A tryptophan near the C-terminus of the target, the hemolysin expression modulating protein from Pantoea, marked one end of a mostly helical site dotted with tyrosines and acidic side chains. A 91-residue minibinder lay across this site with its third helix. All structures here were computed, and every statement about binding came from a prediction, not a measurement.

Target sequence: MTKTDWLMKFRRCHTLATLETVYEHLSYKVNDDEGYAMTQAYDHRKAEFAAGKLFDRVPGYVWRFVK

Starting binder, the first baseline: SYTKEDLRIFESFYKILRRVKRLFKRVDASDSLKEKERLLKEIDRILEKAKASIAREGPKLTKKGREKLRRDVLFPSLVRMRKVERIRAAQ

## Mutant 1: R70A

R70A was predicted to be strongly unfavorable for binding. In helix 3 of the baseline, R70 formed a salt bridge with target D32 and hydrogen bonds to the backbone of target S27 and V30. Alanine's methyl group could supply neither, which probably explained why the mutant could not be placed reliably on the target. R70 was kept.

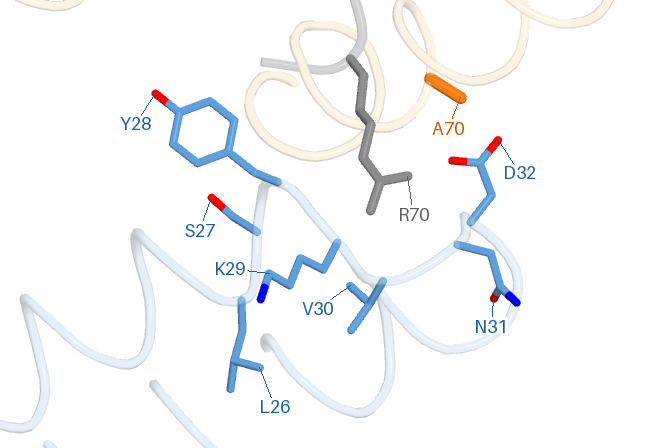
R70A beside target S27, V30 and D32, with the old side chain in gray, the new one in orange and target residues in blue. Dashes in these pictures mark polar contacts in a single prediction; the text follows the consensus of the predictions, so the two can differ.

## Mutant 2: F75A

F75A made for a much worse predicted binder. Further along helix 3, the F75 ring had rested against target S27, V30, G35 and M38. Glycine leaves room for a large partner, and alanine was probably too small to fill the space over G35. No dependable complex emerged, and the baseline stood.

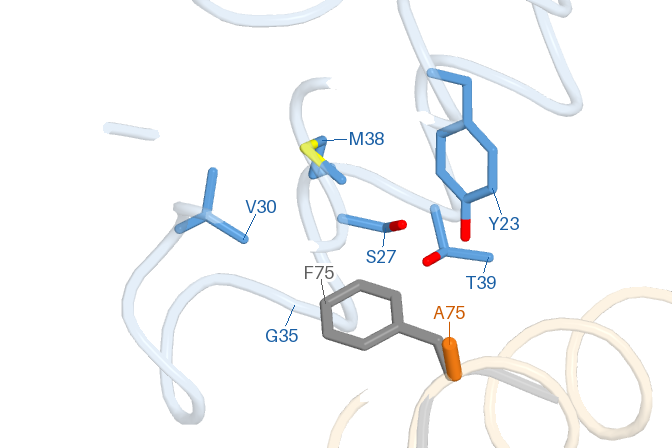
F75A, overlaid on the baseline pose, near target S27, V30, G35 and M38.

## Mutant 3: R86I

Relative to the baseline, R86I was expected to bind far worse. Near the end of helix 3, R86 had touched target W63 and V66, paired with D43 and hydrogen-bonded to the K67 backbone, despite the like charge of target K46 nearby. The mutant's placement was uncertain, and it was dropped. Isoleucine offered nonpolar surface but presumably lacked the necessary reach and polar tip.

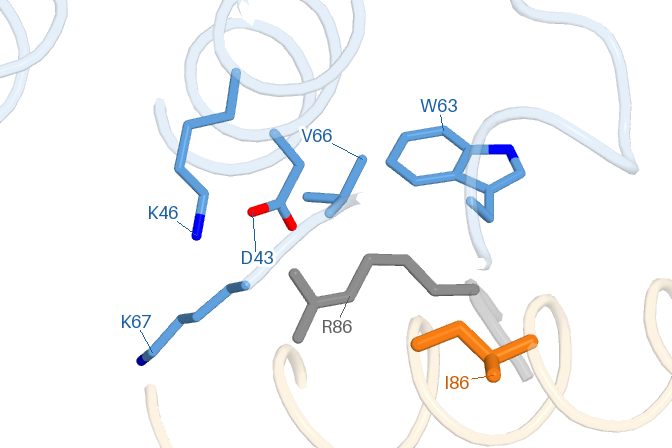
R86I among target D43, K46, W63, V66 and K67.

## Mutant 4: R86K

R86K was computed to be highly unfavorable for binding. Lysine preserved the positive charge that had faced target D43, yet gave no convincing complex. Charge alone therefore seemed insufficient: arginine's longer side chain ends in a flat guanidinium group, which can donate hydrogen bonds over a wider span while lying against a neighbor such as target W63. R86 stayed.

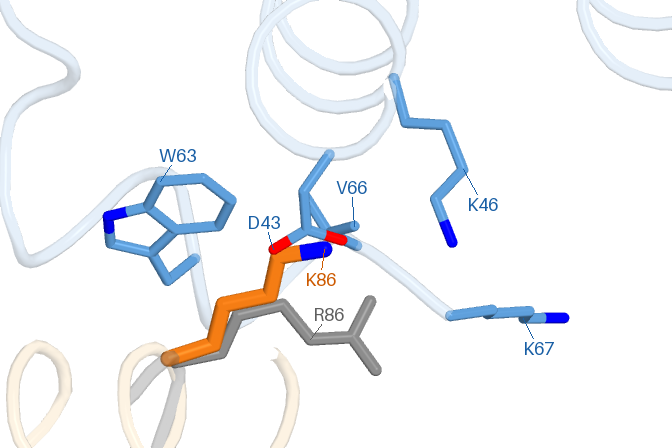
R86K, overlaid on the baseline pose, near target D43, W63 and K67.

## Mutant 5: G58K

Against the target, G58K made for a much better modelled binder. G58, in helix 2, had no consistent target contact, whereas lysine reached out to form a salt bridge with target D32. Far from the substitution, binder A90 also gained contact with target R64. The extra positive charge beside D32 was the likeliest reason, although replacing a flexible glycine may also have steadied the helix. This mutant became the baseline.

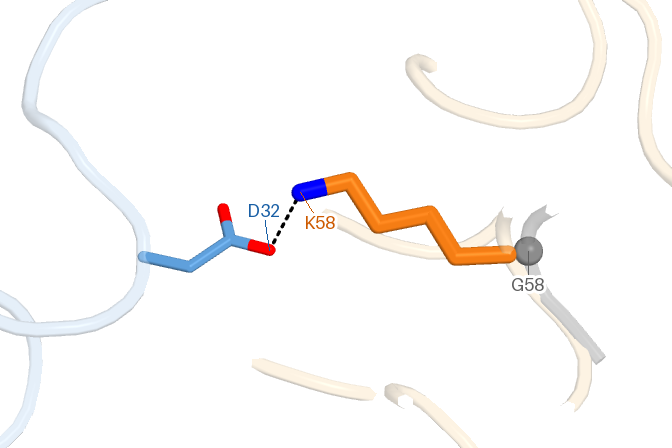
G58K and target D32.

## Mutant 6: R70T and V79F

R70T with V79F was predicted to bind far worse than the new baseline. Threonine was probably too short to replace R70's bonds to target D32 and the nearby backbone, and phenylalanine may have crowded target Y23, which V79 had touched. With no reliable structure and both changes made together, the cause could not be assigned. Neither was kept.

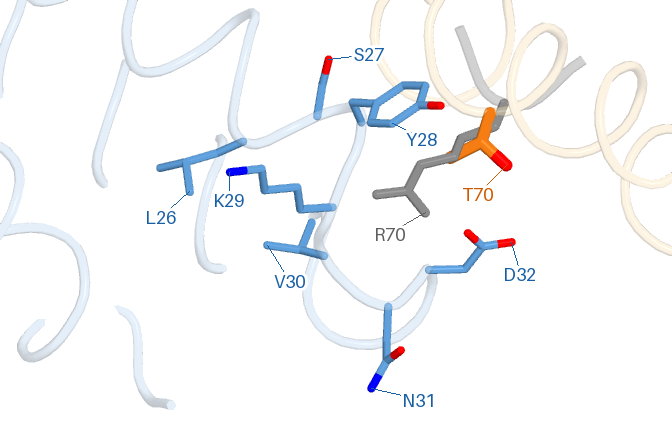
R70T near target S27, V30 and D32.

## Mutant 7: V79R and R86Y

Together, V79R and R86Y were very unfavorable for predicted binding. One put a long, charged side chain where valine had met target Y23, and the other removed the charge paired with target D43. The new arginine evidently did not make up for the one removed, though either substitution could have done harm. The binding geometry was unresolved, and the pair was discarded.

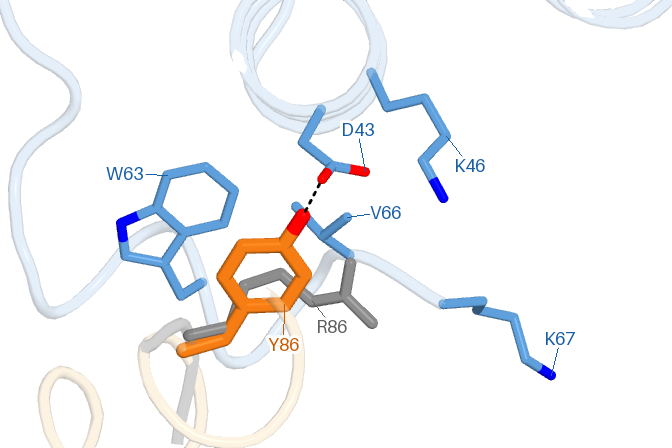
R86Y near target D43, W63 and V66.

## Mutant 8: R70Y and R71M

R70Y plus R71M made for a far poorer binder in the calculations. R70 had paired with target D32, while R71 had leaned on target Y28. Both replacements were large but neutral, and the mutant found no well-defined position on the target. The loss of R70 could have sufficed, given R70A, but R71M was not tested alone. The baseline was unchanged.

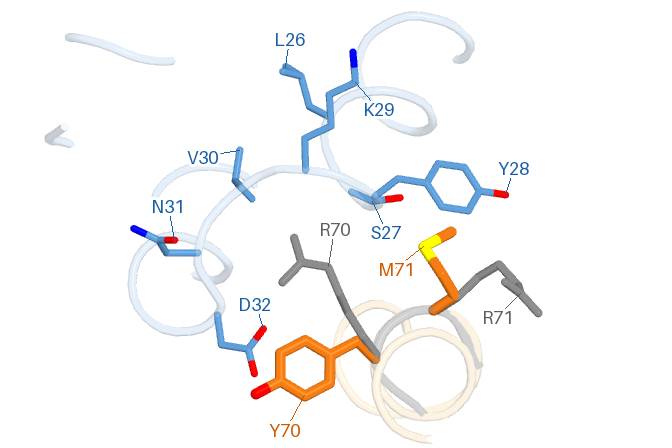
R70Y and R71M, overlaid on the baseline pose, near target S27, Y28, V30 and D32.

## Mutant 9: F75M and L78Y

Relative to the baseline, F75M with L78Y was expected to bind better. In that baseline, F75 touched target Y23, S27, G35 and M38. Methionine kept the first three and exchanged M38 for V30. One helical turn along, Y78 preserved leucine's contacts with target G35, Y36 and T39 and added a hydrogen bond to the D32 backbone. Binder R70 also shifted a hydrogen bond from the backbone of target S27 to that of Y28.

A flexible hydrophobic chain beside a ring with a polar tip may have fitted this surface more closely, but neither substitution could be credited separately. Both entered the baseline.

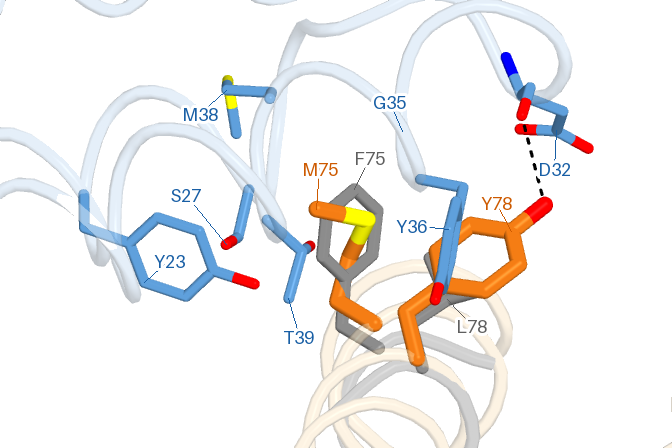
F75M and L78Y against target Y23, S27, D32, G35, Y36 and T39.

## Mutant 10: Y78K and R86H

The combination of Y78K and R86H was modelled as sharply unfavorable for binding. Lysine took away the ring covering target G35, Y36 and T39. Histidine, short and mostly neutral, was unlikely to maintain R86's salt bridge with target D43. Either loss might have mattered, and the complex was too uncertain to interpret. Y78 and R86 were retained.

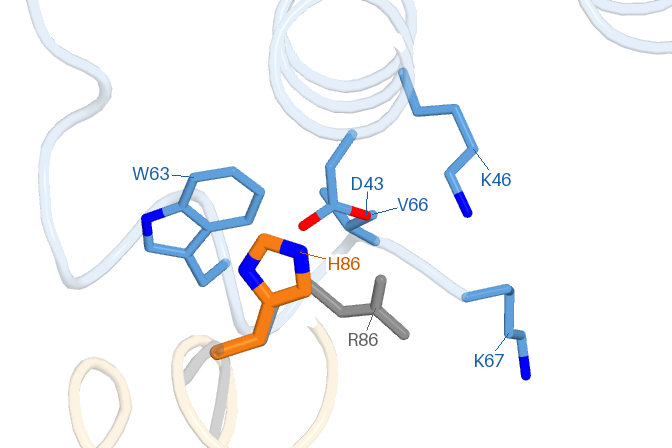
R86H, overlaid on the baseline pose, near target D43, K46 and W63.

## Mutant 11: R86Y and Q91Y

R86Y with Q91Y made for a much weaker predicted binder. Q91, at the binder's C-terminus, had only grazed target R64, whereas R86 had engaged target D43, W63 and V66. No trustworthy arrangement was found. Losing R86 was the more plausible cause, since every mutant lacking it had fared badly, though the effect of Q91Y remained unknown. Both were set aside.

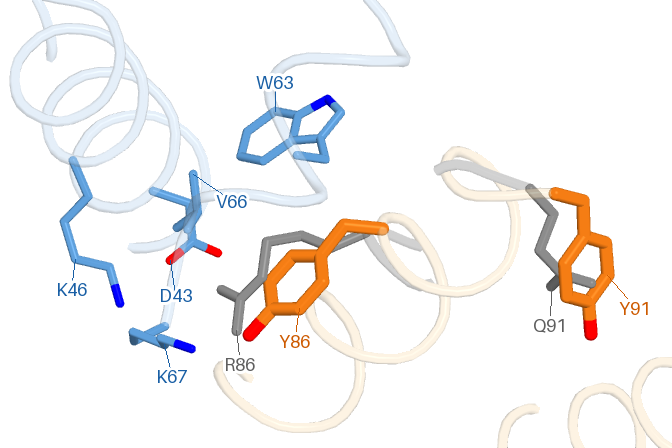
R86Y and Q91Y with target D43, W63, V66 and K67.

## Mutant 12: R71H

R71H was predicted to bind better than the baseline. By this stage, R71 lay against target E24 and Y28 and formed a salt bridge with E24. Histidine gave up that bridge but hydrogen-bonded to both residues, and it also settled against target S27 with a hydrogen bond between their backbones. A compact ring able to donate and accept hydrogen bonds apparently suited this spot better than a long, mobile cation. R71H was carried forward.

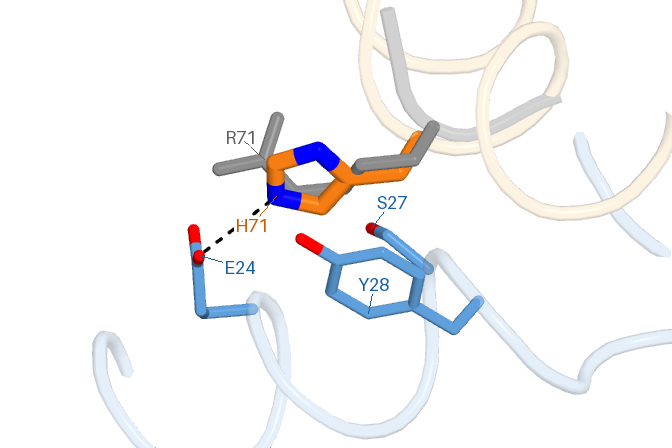
R71H beside target E24, S27 and Y28.

## Mutant 13: E67K

E67K was roughly neutral for computed binding. At this helix 3 position, glutamate and lysine alike only brushed target Y28. The tolerance of a full charge reversal suggested that the side chain contributed little to the interface. The baseline kept E67.

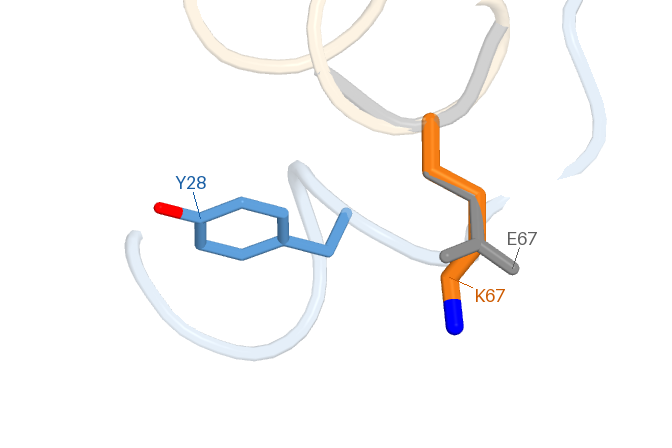
E67K and target Y28.

## Mutant 14: R82M

Against the target, R82M made for a worse predicted binder. R82, in helix 3, had contacted target T39, Q40 and D43, forming a salt bridge with the last. Methionine still touched these residues and added target Y36, but the bridge disappeared, as did the contact between binder M81 and Y36. Nonpolar packing seemingly could not repay the lost charge pair, and R82 stayed.

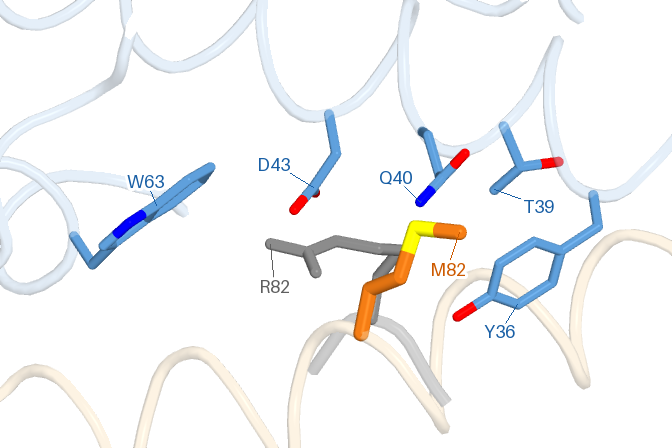
R82M among target Y36, T39, Q40 and D43.

## Mutant 15: H71S

Relative to the baseline, H71S was expected to bind worse. Serine still touched target Y28 but lost histidine's hydrogen bonds and its contacts with target E24 and S27. Although polar, it was probably too small to span these neighbors. H71 was kept.

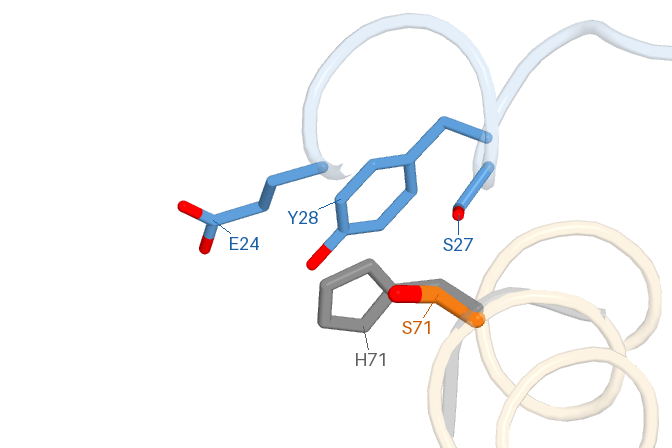
H71S beside target E24, S27 and Y28.

## Mutant 16: H71E

H71E was predicted to be strongly unfavorable for binding. Like serine, glutamate retained only the contact with target Y28, but it also brought negative charge near target E24, and repulsion may have explained the larger drop. Elsewhere, binder V79 parted from target Y23, binder R86 lost its hydrogen bond to the target K67 backbone, and binder R70 traded its packing against target S27 for a backbone hydrogen bond. The substitution was not adopted.

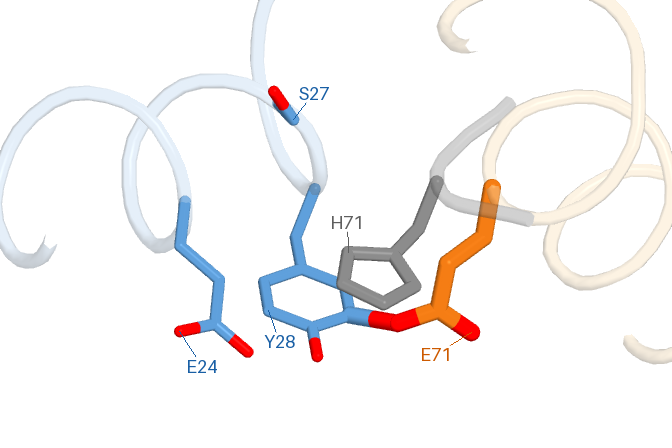
H71E beside target E24, S27 and Y28.

## What the predictions favored

The best design was mutant 12, which carried G58K, R71H, F75M and L78Y. It ranked far above the start and had a confidently predicted interface.

Final sequence: SYTKEDLRIFESFYKILRRVKRLFKRVDASDSLKEKERLLKEIDRILEKAKASIAREKPKLTKKGREKLRHDVLMPSYVRMRKVERIRAAQ

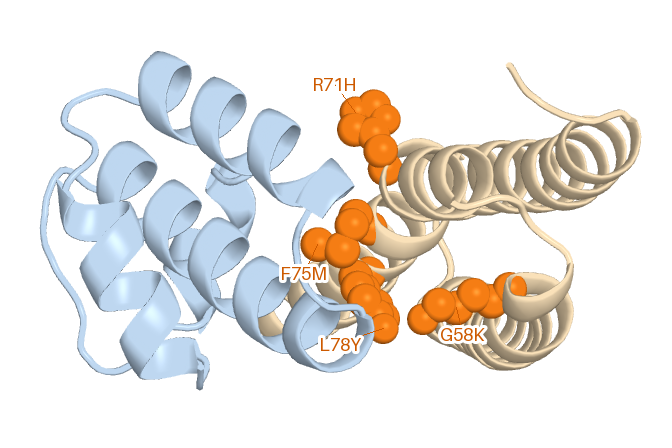
The whole final complex, with the target in pale blue, the binder in pale orange and the side chains that differ from the start as orange spheres.

The predictions favored positive charge at two target aspartates: binder K58 and R70 at D32, and binder R82 and R86 at D43. Arginine was preferred at positions 70 and 86, where it also hydrogen-bonded to the target backbone.

Between these anchors, they favored substantial hydrophobic side chains around target G35. The binder's M75 and Y78 did best as a pair, although Y78's hydrogen bond was absent from the final model. Binder L74, V79 and M81 packed alongside them, and A89 and A90 met target W63 and R64. At binder position 71, histidine's compact polar ring was the best match tried for target E24, S27 and Y28.

The predictions argued against replacing binder R70 or R86, the latter even with lysine, and against removing the charge at 82, shrinking 75 to alanine or 71 to serine, or facing target E24 with another acid.